Binding the small subunit of exodeoxyribonuclease 7 with an antibody Fv

How does an antibody grip a helical surface where oily leucines sit among charged and polar side chains? It has to cover nonpolar carbon while compensating any charges it shields from water. That is the problem posed by this site on the exodeoxyribonuclease 7 small subunit from Alphaproteobacteria. Every structure and binding effect here is computed rather than measured.

Target sequence: MSETKRPEVASLSFEDALAELEQIVRGLESGQQKLEDAISAYERGAALRRHCEAKLAEAEARVAAIVEQADGGLGLRPLE

Starting Fv: VH: QVQLVQSGAEVKKPGASVKVSCKASGYTFTKSYINWMRQAPGQGLEWMGWIDTNNGTTTYADKFQGRVTFTLDTSISTAYMELSRLRSDDTAVYYCAREDFKKFEGFDYWGQGTLVTVSS VL: DVVMTQSPLSLPVTLGQPASISCRSSQSIDSSFSLIKLHWYLQKPGQSPQLLIYLVSNRASGVPDRFSGSGSGTDFTLKISRVEAEDVGVYYCMQNGSRTDTFGQGTKLEIK

A model of the two together, with the target as the first chain:
């Protein structure tokens, strides 16, 4: 049987990674997987969680930089 | 247009089974969960479980475990809920609802509901 | 299971006046990456439920801005700044952040 290839976690958007992570968690909670499949899912889930954390931290840093520019007085305030 | 259309009302006797269909259109069916709820006359909403339309994995609420089965026919974008060993207190309107994998918006589209009446 | 408790269960309101509905969970709703999976639905008379607010405070498409949601931890609130006749129905909070999804008992909003 040919294997279905999954995209590398690093290539996933936040939304795609989070969606897959939730599917993995729900699948594990269902108790319907064989042990080998459950272990593989756990490993991929850990990678997905780390990836989601990194994407969120990146987004938070970007927002902080925008707020700092506005406070830094570059004249970005609208006159009206 | 996202739409979920359910099968028509059913009248059943105690001990029988009922199978309700939920046909989806307007979106990629296999990228969602289908959640099933019911609502007894004059009562609130009660969650029965979900099915993953991509891989068929299911979760059933404890109350219905052993009596309810969710199935799919992805070739016609349809989910099914079968409830067995019916009792009079299973009389309710049964709903299907979509939960998108990526939107995280809860149940954003609902079927019109299917009244199942269980009486002697 | 996470128990969702709404109050009040019956809410008569004068047209044009504000309304507030409380929803309390028996435990913190699981927050995956700062997403609190707490949602509000409105079931108008004779209709299926419809999504009103998702992730605590986001209005669903087409929902007027007089509806707002807030909360954190175990305490959540839906507010209507000015009740209109079309707002009549039963309001439910729902969480899907745990193994099982659960609804509050519902709050029936009526015009006095």
């Amino acid at each position: 049987m040919s294997e279905t290839k999954r995209p590398e976690v690093a290539s996933l958007s936040f939304e795609d990674a989070l969606a897959e992570l939730e599917q993995i968690v729900r699948g594990l909670e269902s108790g319907q997987q064989k042990l080998e499949d459950a272990i593989s899912a756990y490993e991929r889930g850990a990678a997905l969680r780390r990836h989601c954390e990194a994407k969120l931290a990146e987004a938070e840093a970007r927002v902080a930089a925008i707020v700092e520019q506005a406070d830094g007085g570059l004249g970005l305030r609208p006159l009206e | 247009q996202v739409q979920l259309v359910q099968s028509g009302a059913e009248v059943k006797k105690p001990g029988a089974s009922v199978k309700v269909s939920c046909k989806a259109s307007g979106y990629t069916f296999t990228k969602s969960y289908i959640n099933w709820m019911r609502q007894a006359p004059g009562q609130g909403l009660e969650w029965m479980g979900w099915i993953d339309t991509n891989n068929g994995t299911t979760t059933y609420a404890d109350k219905f475990q052993g009596r309810v089965t969710f199935t799919l026919d992805t070739s016609i974008s349809t989910a099914y809920m079968e409830l067995s060993r019916l009792r009079s207190d299973d009389t309710a309107v049964y709903y299907c609802a979509r939960e998108d994998f990526k939107k995280f918006e809860g149940f954003d589209y609902w079927g019109q509901g299917t009244l199942v009446t269980v009486s002697s | 299971d996470v128990v969702m408790t709404q109050s009040p269960l019956s809410l008569p309101v004068t047209l044009g006046q504000p309304a507030s509905i409380s929803c309390r969970s028996s435990q913190s709703i699981d927050s995956s990456f700062s997403l609190i999976k707490l949602h509000w639905y409105l079931q108008k008379p004779g209709q299926s439920p419809q999504l009103l607010i998702y992730l605590v405070s986001n209005r669903a498409s087409g929902v007027p801005d007089r509806f707002s949601g807030s909360g954190s931890g175990t305490d959540f609130t839906l507010k209507i700044s000015r009740v209109e006749a079309e707002d009549v129905g039963v309001y439910y909070c729902m969480q899907n952040g745990s193994r099982t999804d659960t609804f509050g008992q519902g709050t029936k909003l009526e015009i006095k």

Binder residues are marked HC for the heavy chain or LC for the light chain, and unmarked residues belong to the target. Numbering is sequential along each chain. Each round is compared with the baseline, the best design so far, and its replacements are carried forward only if they improve on it.

HC W50, in CDR-H2, rests against R26, while HC T58 in the same loop hydrogen-bonds to Q32. Is HC W50→E/HC T58→S a help, a hindrance, or neither for binding? A large hindrance, by prediction. The variant has no reliable placement on the target. Glutamate could in principle pair with arginine, but it probably cannot replace the broad ring of tryptophan, though neither replacement is tested alone.

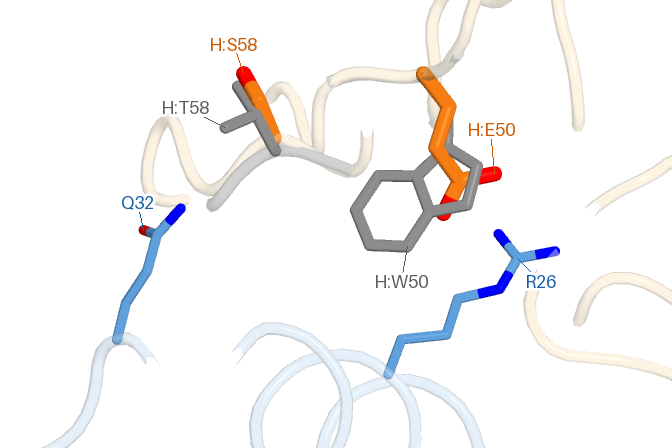
HC W50→E/HC T58→S is overlaid on the baseline pose near R26 and Q32, with old side chains gray, new ones orange and target residues blue. Throughout, dashed lines are the polar contacts of just the one model drawn; the text follows the consensus of the predictions, so the two can differ.

HC F101 in CDR-H3 lies against Q23, and LC R99 in CDR-L3 against E29. LC F33 in CDR-L1 nestles among F14, L18, L21, R49, C52 and E53. Is it true that HC F101→R/LC F33→Y/LC R99→L leaves binding unaffected? No, predicted binding drops steeply. No dependable complex emerges, and the cause could be the lost ring, the added hydroxyl or the altered charges.

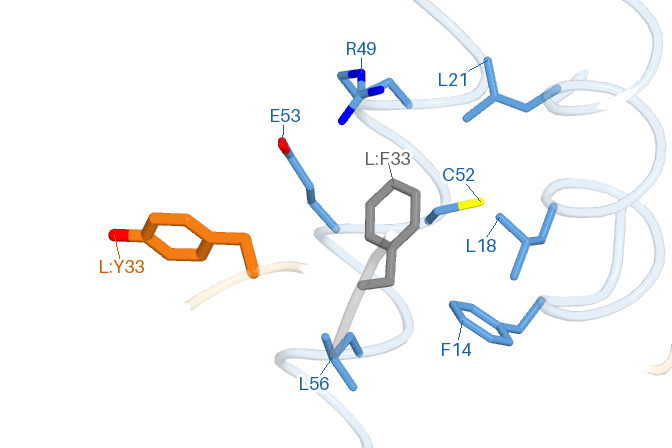
LC F33→Y is overlaid on the baseline pose among F14, L18, L21, R49, C52 and E53.

Taken alone, LC R99→S shortens the side chain that meets E29. Does it make a stronger binder, a weaker binder, or no change? A weaker binder is predicted. Its contacts are uncertain, but serine has neither the reach nor the positive charge that presumably suits arginine to this glutamate.

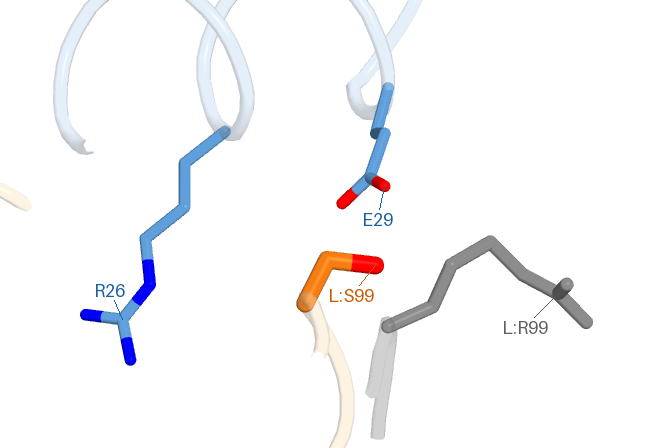
LC R99→S is shown on the baseline pose beside R26 and E29.

LC K37 in CDR-L1 forms a salt bridge with E22. If the baseline acquires LC K37→S, which way does binding move? Far downward, in the model. No clear binding arrangement remains. The likely reason is that E22 loses its positive partner, and covering an unpaired carboxylate is costly.

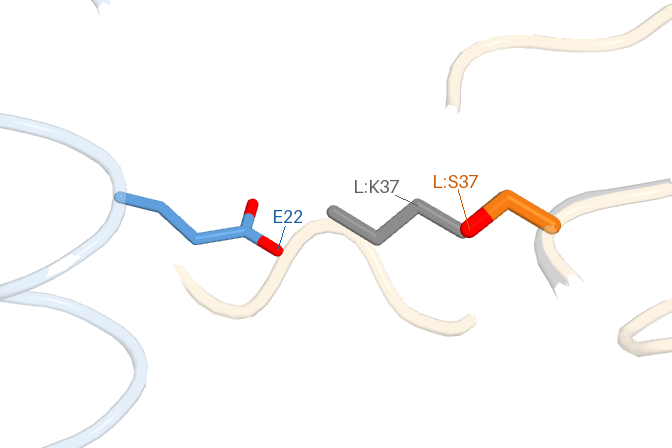
LC K37→S is shown on the baseline pose opposite E22.

HC Y33 in CDR-H1 leans on R26, HC T58 bonds to Q32, and LC F33 covers the patch around L18 and L21. What is your verdict on HC Y33→F/HC T58→I/LC F33→S? It is a severe hindrance to predicted binding. The variant cannot be placed with confidence. Losing the widely contacting LC ring is a plausible cause, although the other replacements may contribute.

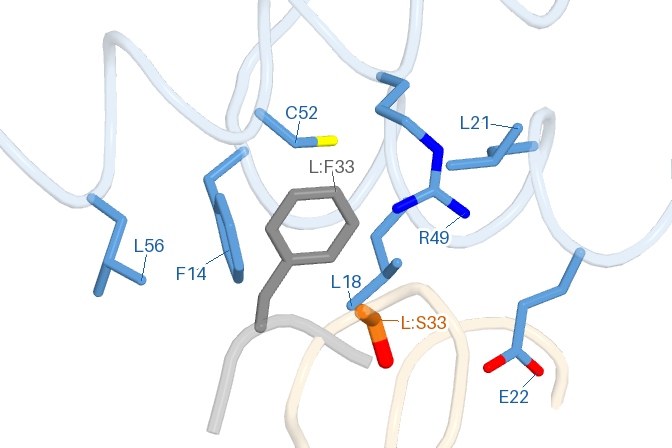
LC F33→S is overlaid on the baseline pose near F14, L18, L21, R49 and C52.

HC T58→V swaps a hydroxyl for a methyl group on the residue that hydrogen-bonds to Q32. Does binding stay as it is? Yes, predicted binding is essentially unaffected, and the baseline keeps threonine. Valine only grazes S30 and Q32, while LC S32 gains a hydrogen bond to R49. Either the bonds to Q32 are worth little, or the new one offsets their loss.

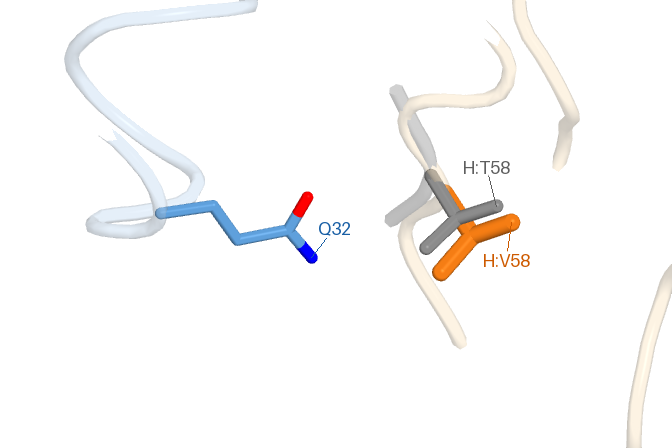
HC T58→V is shown beside Q32.

HC K102 in CDR-H3 makes a salt bridge with D16, LC F33 sits on the leucine patch, and LC K37 pairs with E22. Where does HC K102→F/LC F33→G/LC K37→Y belong: stronger, weaker, or unchanged? Much weaker, as computed. No trustworthy pose is found. Two salt bridges and a large nonpolar contact are removed together, and new rings at other positions apparently do not compensate.

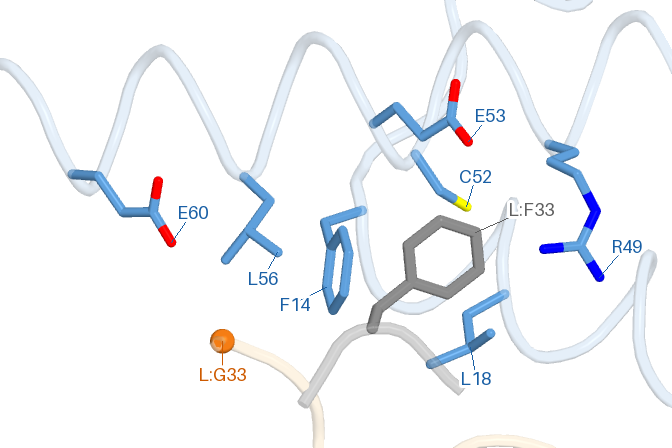
LC F33→G is overlaid on the baseline pose near F14, L18, R49, C52 and E53.

HC E99 in CDR-H3 forms a salt bridge with R26, and HC T58 still bonds to Q32. In which direction would HC T58→I/HC E99→D take binding? Downward, the prediction says. The bound geometry is unresolved. Since valine is tolerated at HC position 58, suspicion falls on aspartate, which keeps the charge but has less reach. The bulkier isoleucine cannot be ruled out.

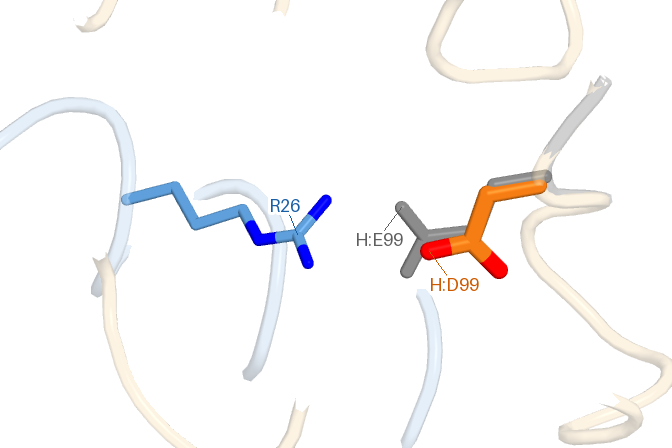
HC E99→D is shown on the baseline pose facing R26.

HC K102→N puts a neutral amide in place of the lysine paired with D16. Does it help, hinder, or do neither? It is predicted to hinder. The new contacts cannot be read reliably, but the result suggests that polarity alone is insufficient and that D16 favors a long, positive partner.

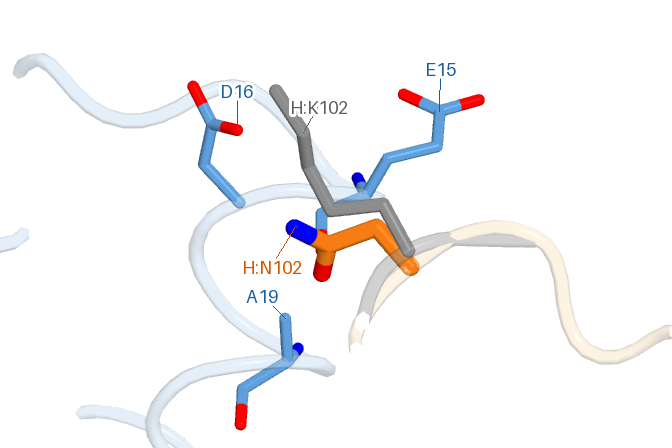
HC K102→N is shown on the baseline pose with E15, D16 and A19.

LC S32 in CDR-L1 has no steady target contact in the baseline, whereas LC K37 pairs with E22. Would LC S32→F/LC K37→Y leave binding untouched? No, computed binding falls sharply. The model settles on no convincing complex. As with serine at LC position 37, the missing positive charge is the likeliest explanation, so this round says little about the phenylalanine.

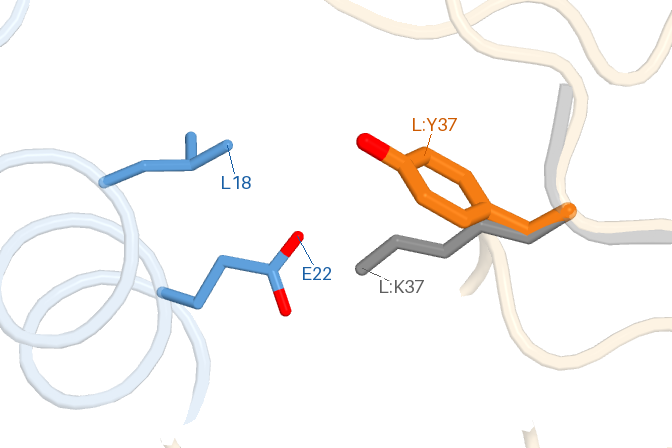
LC K37→Y is overlaid on the baseline pose beside L18 and E22.

LC N96 in CDR-L3 only brushes R26. Would you class LC N96→E as stronger, weaker, or no different? Far weaker, by prediction. There is no secure pose, and so faint an original contact does not explain the loss. Possibly another acid is unwelcome where E22 and HC E99 already lie near R26.

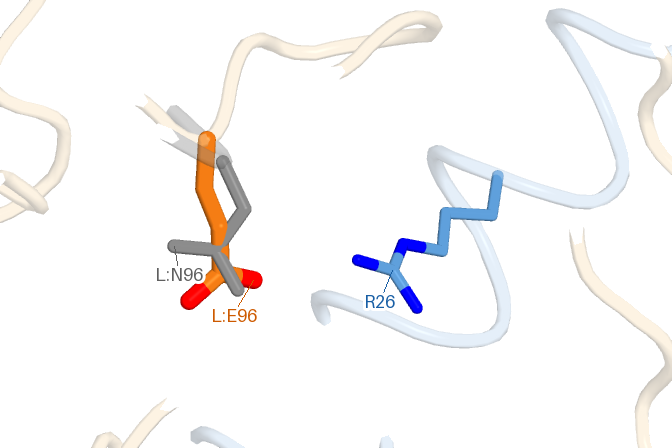
LC N96→E is shown on the baseline pose near R26.

HC N54 in CDR-H2 makes glancing contact with Q23. Suppose the baseline takes on HC N54→S: where does binding go? Upward in the model, and this variant becomes the baseline. Serine hydrogen-bonds to Q23, perhaps because its short side chain positions a polar group better. LC K37 also comes close to the like-charged R26, evidently without cancelling the gain.

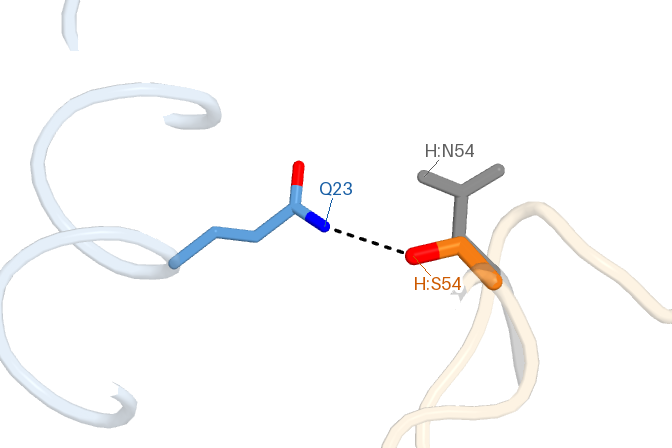
HC N54→S is shown beside Q23.

In this baseline LC S32 hydrogen-bonds to R49, while LC D101 in CDR-L3 has no lasting target contact. How do you judge LC S32→F/LC D101→S: help, hindrance, or neither? A predicted help, and both replacements join the baseline. The new ring lies on L18 and L21, taking over the L21 contact from LC F33, and HC E99 is no longer close to the like-charged E22. Covering the leucines plausibly outweighs the lost hydrogen bond. LC S101 makes no steady contact, but removing an acid could also matter.

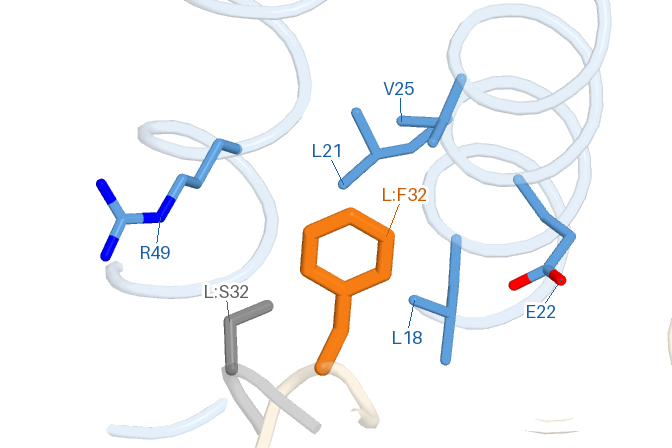
LC S32→F is shown with L18, L21, E22, V25 and R49.

HC D52 in CDR-H2 hydrogen-bonds to Q23, and LC F32 now covers the two leucines. Is binding indifferent to HC D52→N/LC F32→S? No, it is expected to drop a long way. The variant finds no well-defined position. Uncovering the leucines is a reasonable explanation, but the pairing leaves the effect of asparagine unknown.

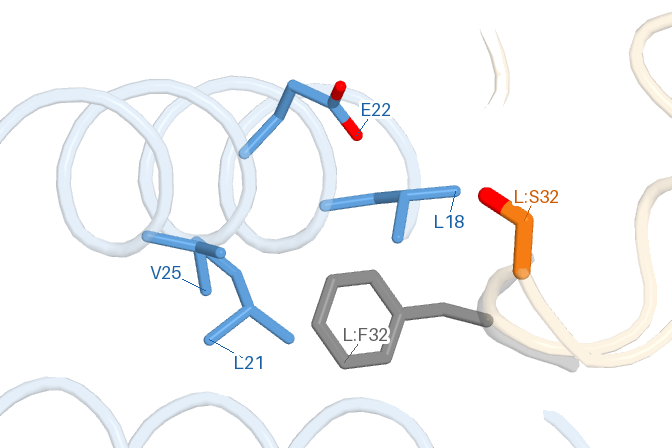
LC F32→S is overlaid on the baseline pose near L18, L21, E22 and V25.

HC Y33 lays its ring against R26. Which bin takes HC Y33→K: stronger binder, weaker binder, or no change? A much weaker binder, as modelled. No reliable contacts can be assigned. Lysine probably costs twice, by removing a flat surface for the arginine and by bringing a positive charge next to it.

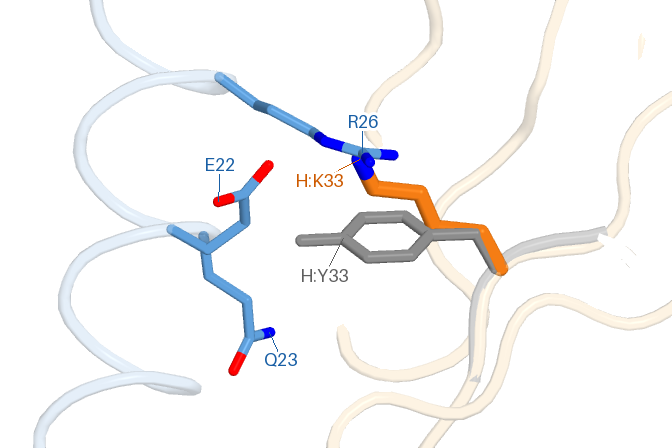
HC Y33→K is shown on the baseline pose with E22, Q23 and R26.

HC D52 bonds to Q23, while HC K102 pairs with D16 and now also touches E15. Which way would binding shift with HC D52→Y/HC K102→F? Steeply downward, by computation. The complex is too uncertain to inspect. Losing the lysine fits the earlier result with asparagine there, and a bulky tyrosine may add crowding near Q23.

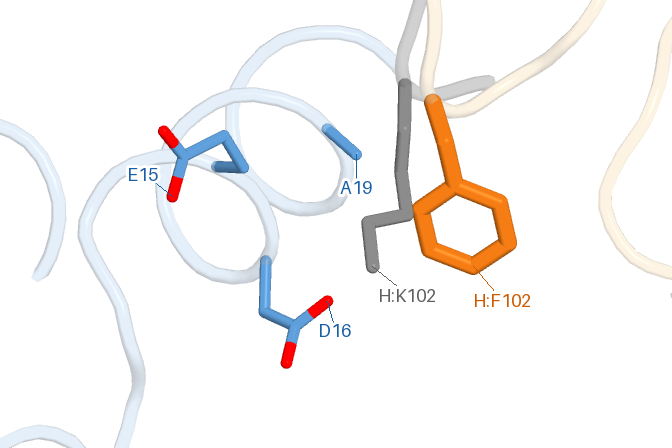
HC K102→F is overlaid on the baseline pose beside E15, D16 and A19.

HC Y33 and HC W50 both press on R26, and LC F33 contacts L18, R49, C52 and E53. Is HC Y33→A/HC W50→Y/LC F33→E helpful, harmful, or neutral? Very harmful to predicted binding. No credible arrangement emerges. The trio probably strips aromatic surface from R26 and puts a charge against leucine, though the individual costs cannot be separated.

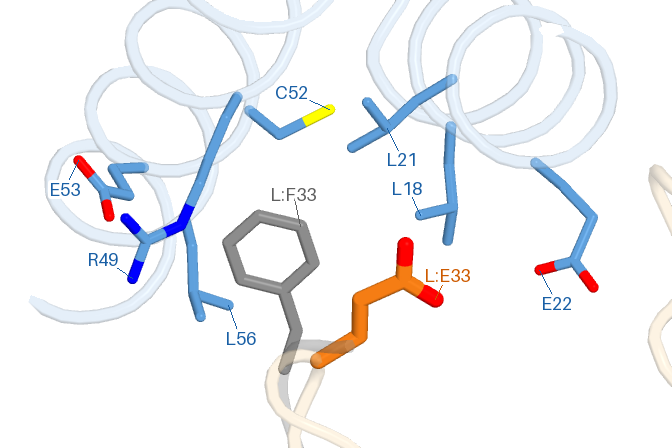
LC F33→E is overlaid on the baseline pose among L18, L21, R49, C52 and E53.

HC D52 hydrogen-bonds to Q23, while HC N55 in CDR-H2 and LC S34 in CDR-L1 have no consistent target contact. Is it true that HC D52→N/HC N55→T/LC S34→G makes no difference? No, predicted binding rises, and all three enter the baseline. Asparagine keeps the bond to Q23, and the other two still make no steady contact. Elsewhere, HC Y33 gains a hydrogen bond to E22 and LC F33 regains L21, although HC S54 loses its bond to Q23 and HC E99 again nears E22. The loops may settle more favorably overall, but no single replacement can take the credit.

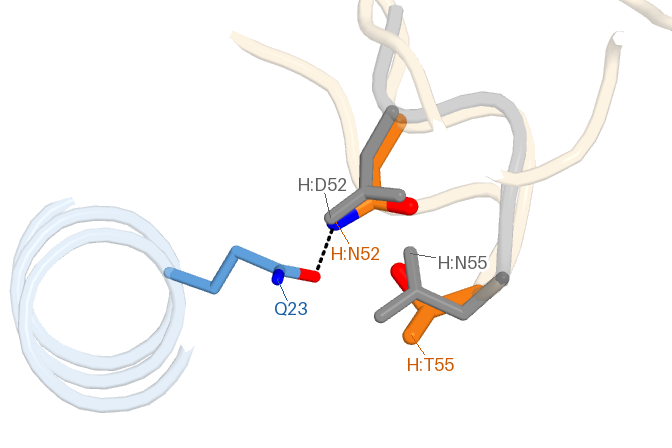
HC D52→N/HC N55→T is shown near Q23.

This last baseline ranks best overall. It carries HC D52→N/HC N54→S/HC N55→T and LC S32→F/LC S34→G/LC D101→S. It is predicted to bind far better than the starting Fv, with moderate confidence in the modelled interface.

Final Fv: VH: QVQLVQSGAEVKKPGASVKVSCKASGYTFTKSYINWMRQAPGQGLEWMGWINTSTGTTTYADKFQGRVTFTLDTSISTAYMELSRLRSDDTAVYYCAREDFKKFEGFDYWGQGTLVTVSS VL: DVVMTQSPLSLPVTLGQPASISCRSSQSIDSFFGLIKLHWYLQKPGQSPQLLIYLVSNRASGVPDRFSGSGSGTDFTLKISRVEAEDVGVYYCMQNGSRTSTFGQGTKLEIK

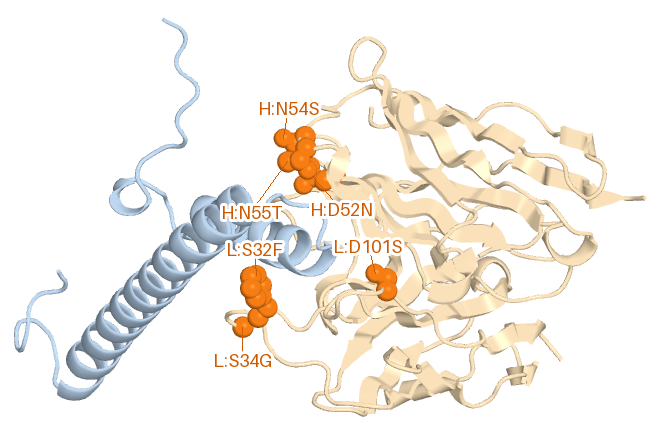
The whole final complex shows the target in pale blue and the binder in pale orange, with side chains that differ from the start as orange spheres.

What, then, does this target want from a binder? The predictions favor aromatic rings in two regions. LC F32, LC F33 and HC F104 cover the nonpolar patch around L18 and L21, while HC Y33 and HC W50 lie against R26, with the glutamate HC E99 supplying a countercharge. Long, positive side chains suit the target's acids: LC K37 for E22, HC K102 for D16 and LC R99 for E29. Single replacements support all three, with the largest predicted loss at LC K37.

Beside Q23, where HC F101 also rests, the favored design has small polar residues at HC positions 52 and 54. HC position 58 is more forgiving, accepting valine as well as threonine. The predictions argue against neutralizing the three positive residues, putting lysine at HC position 33, or adding an acid at LC position 96. Less directly, since the evidence comes from combined replacements, they also discourage shortening HC E99 or trading the interface rings for small or charged side chains.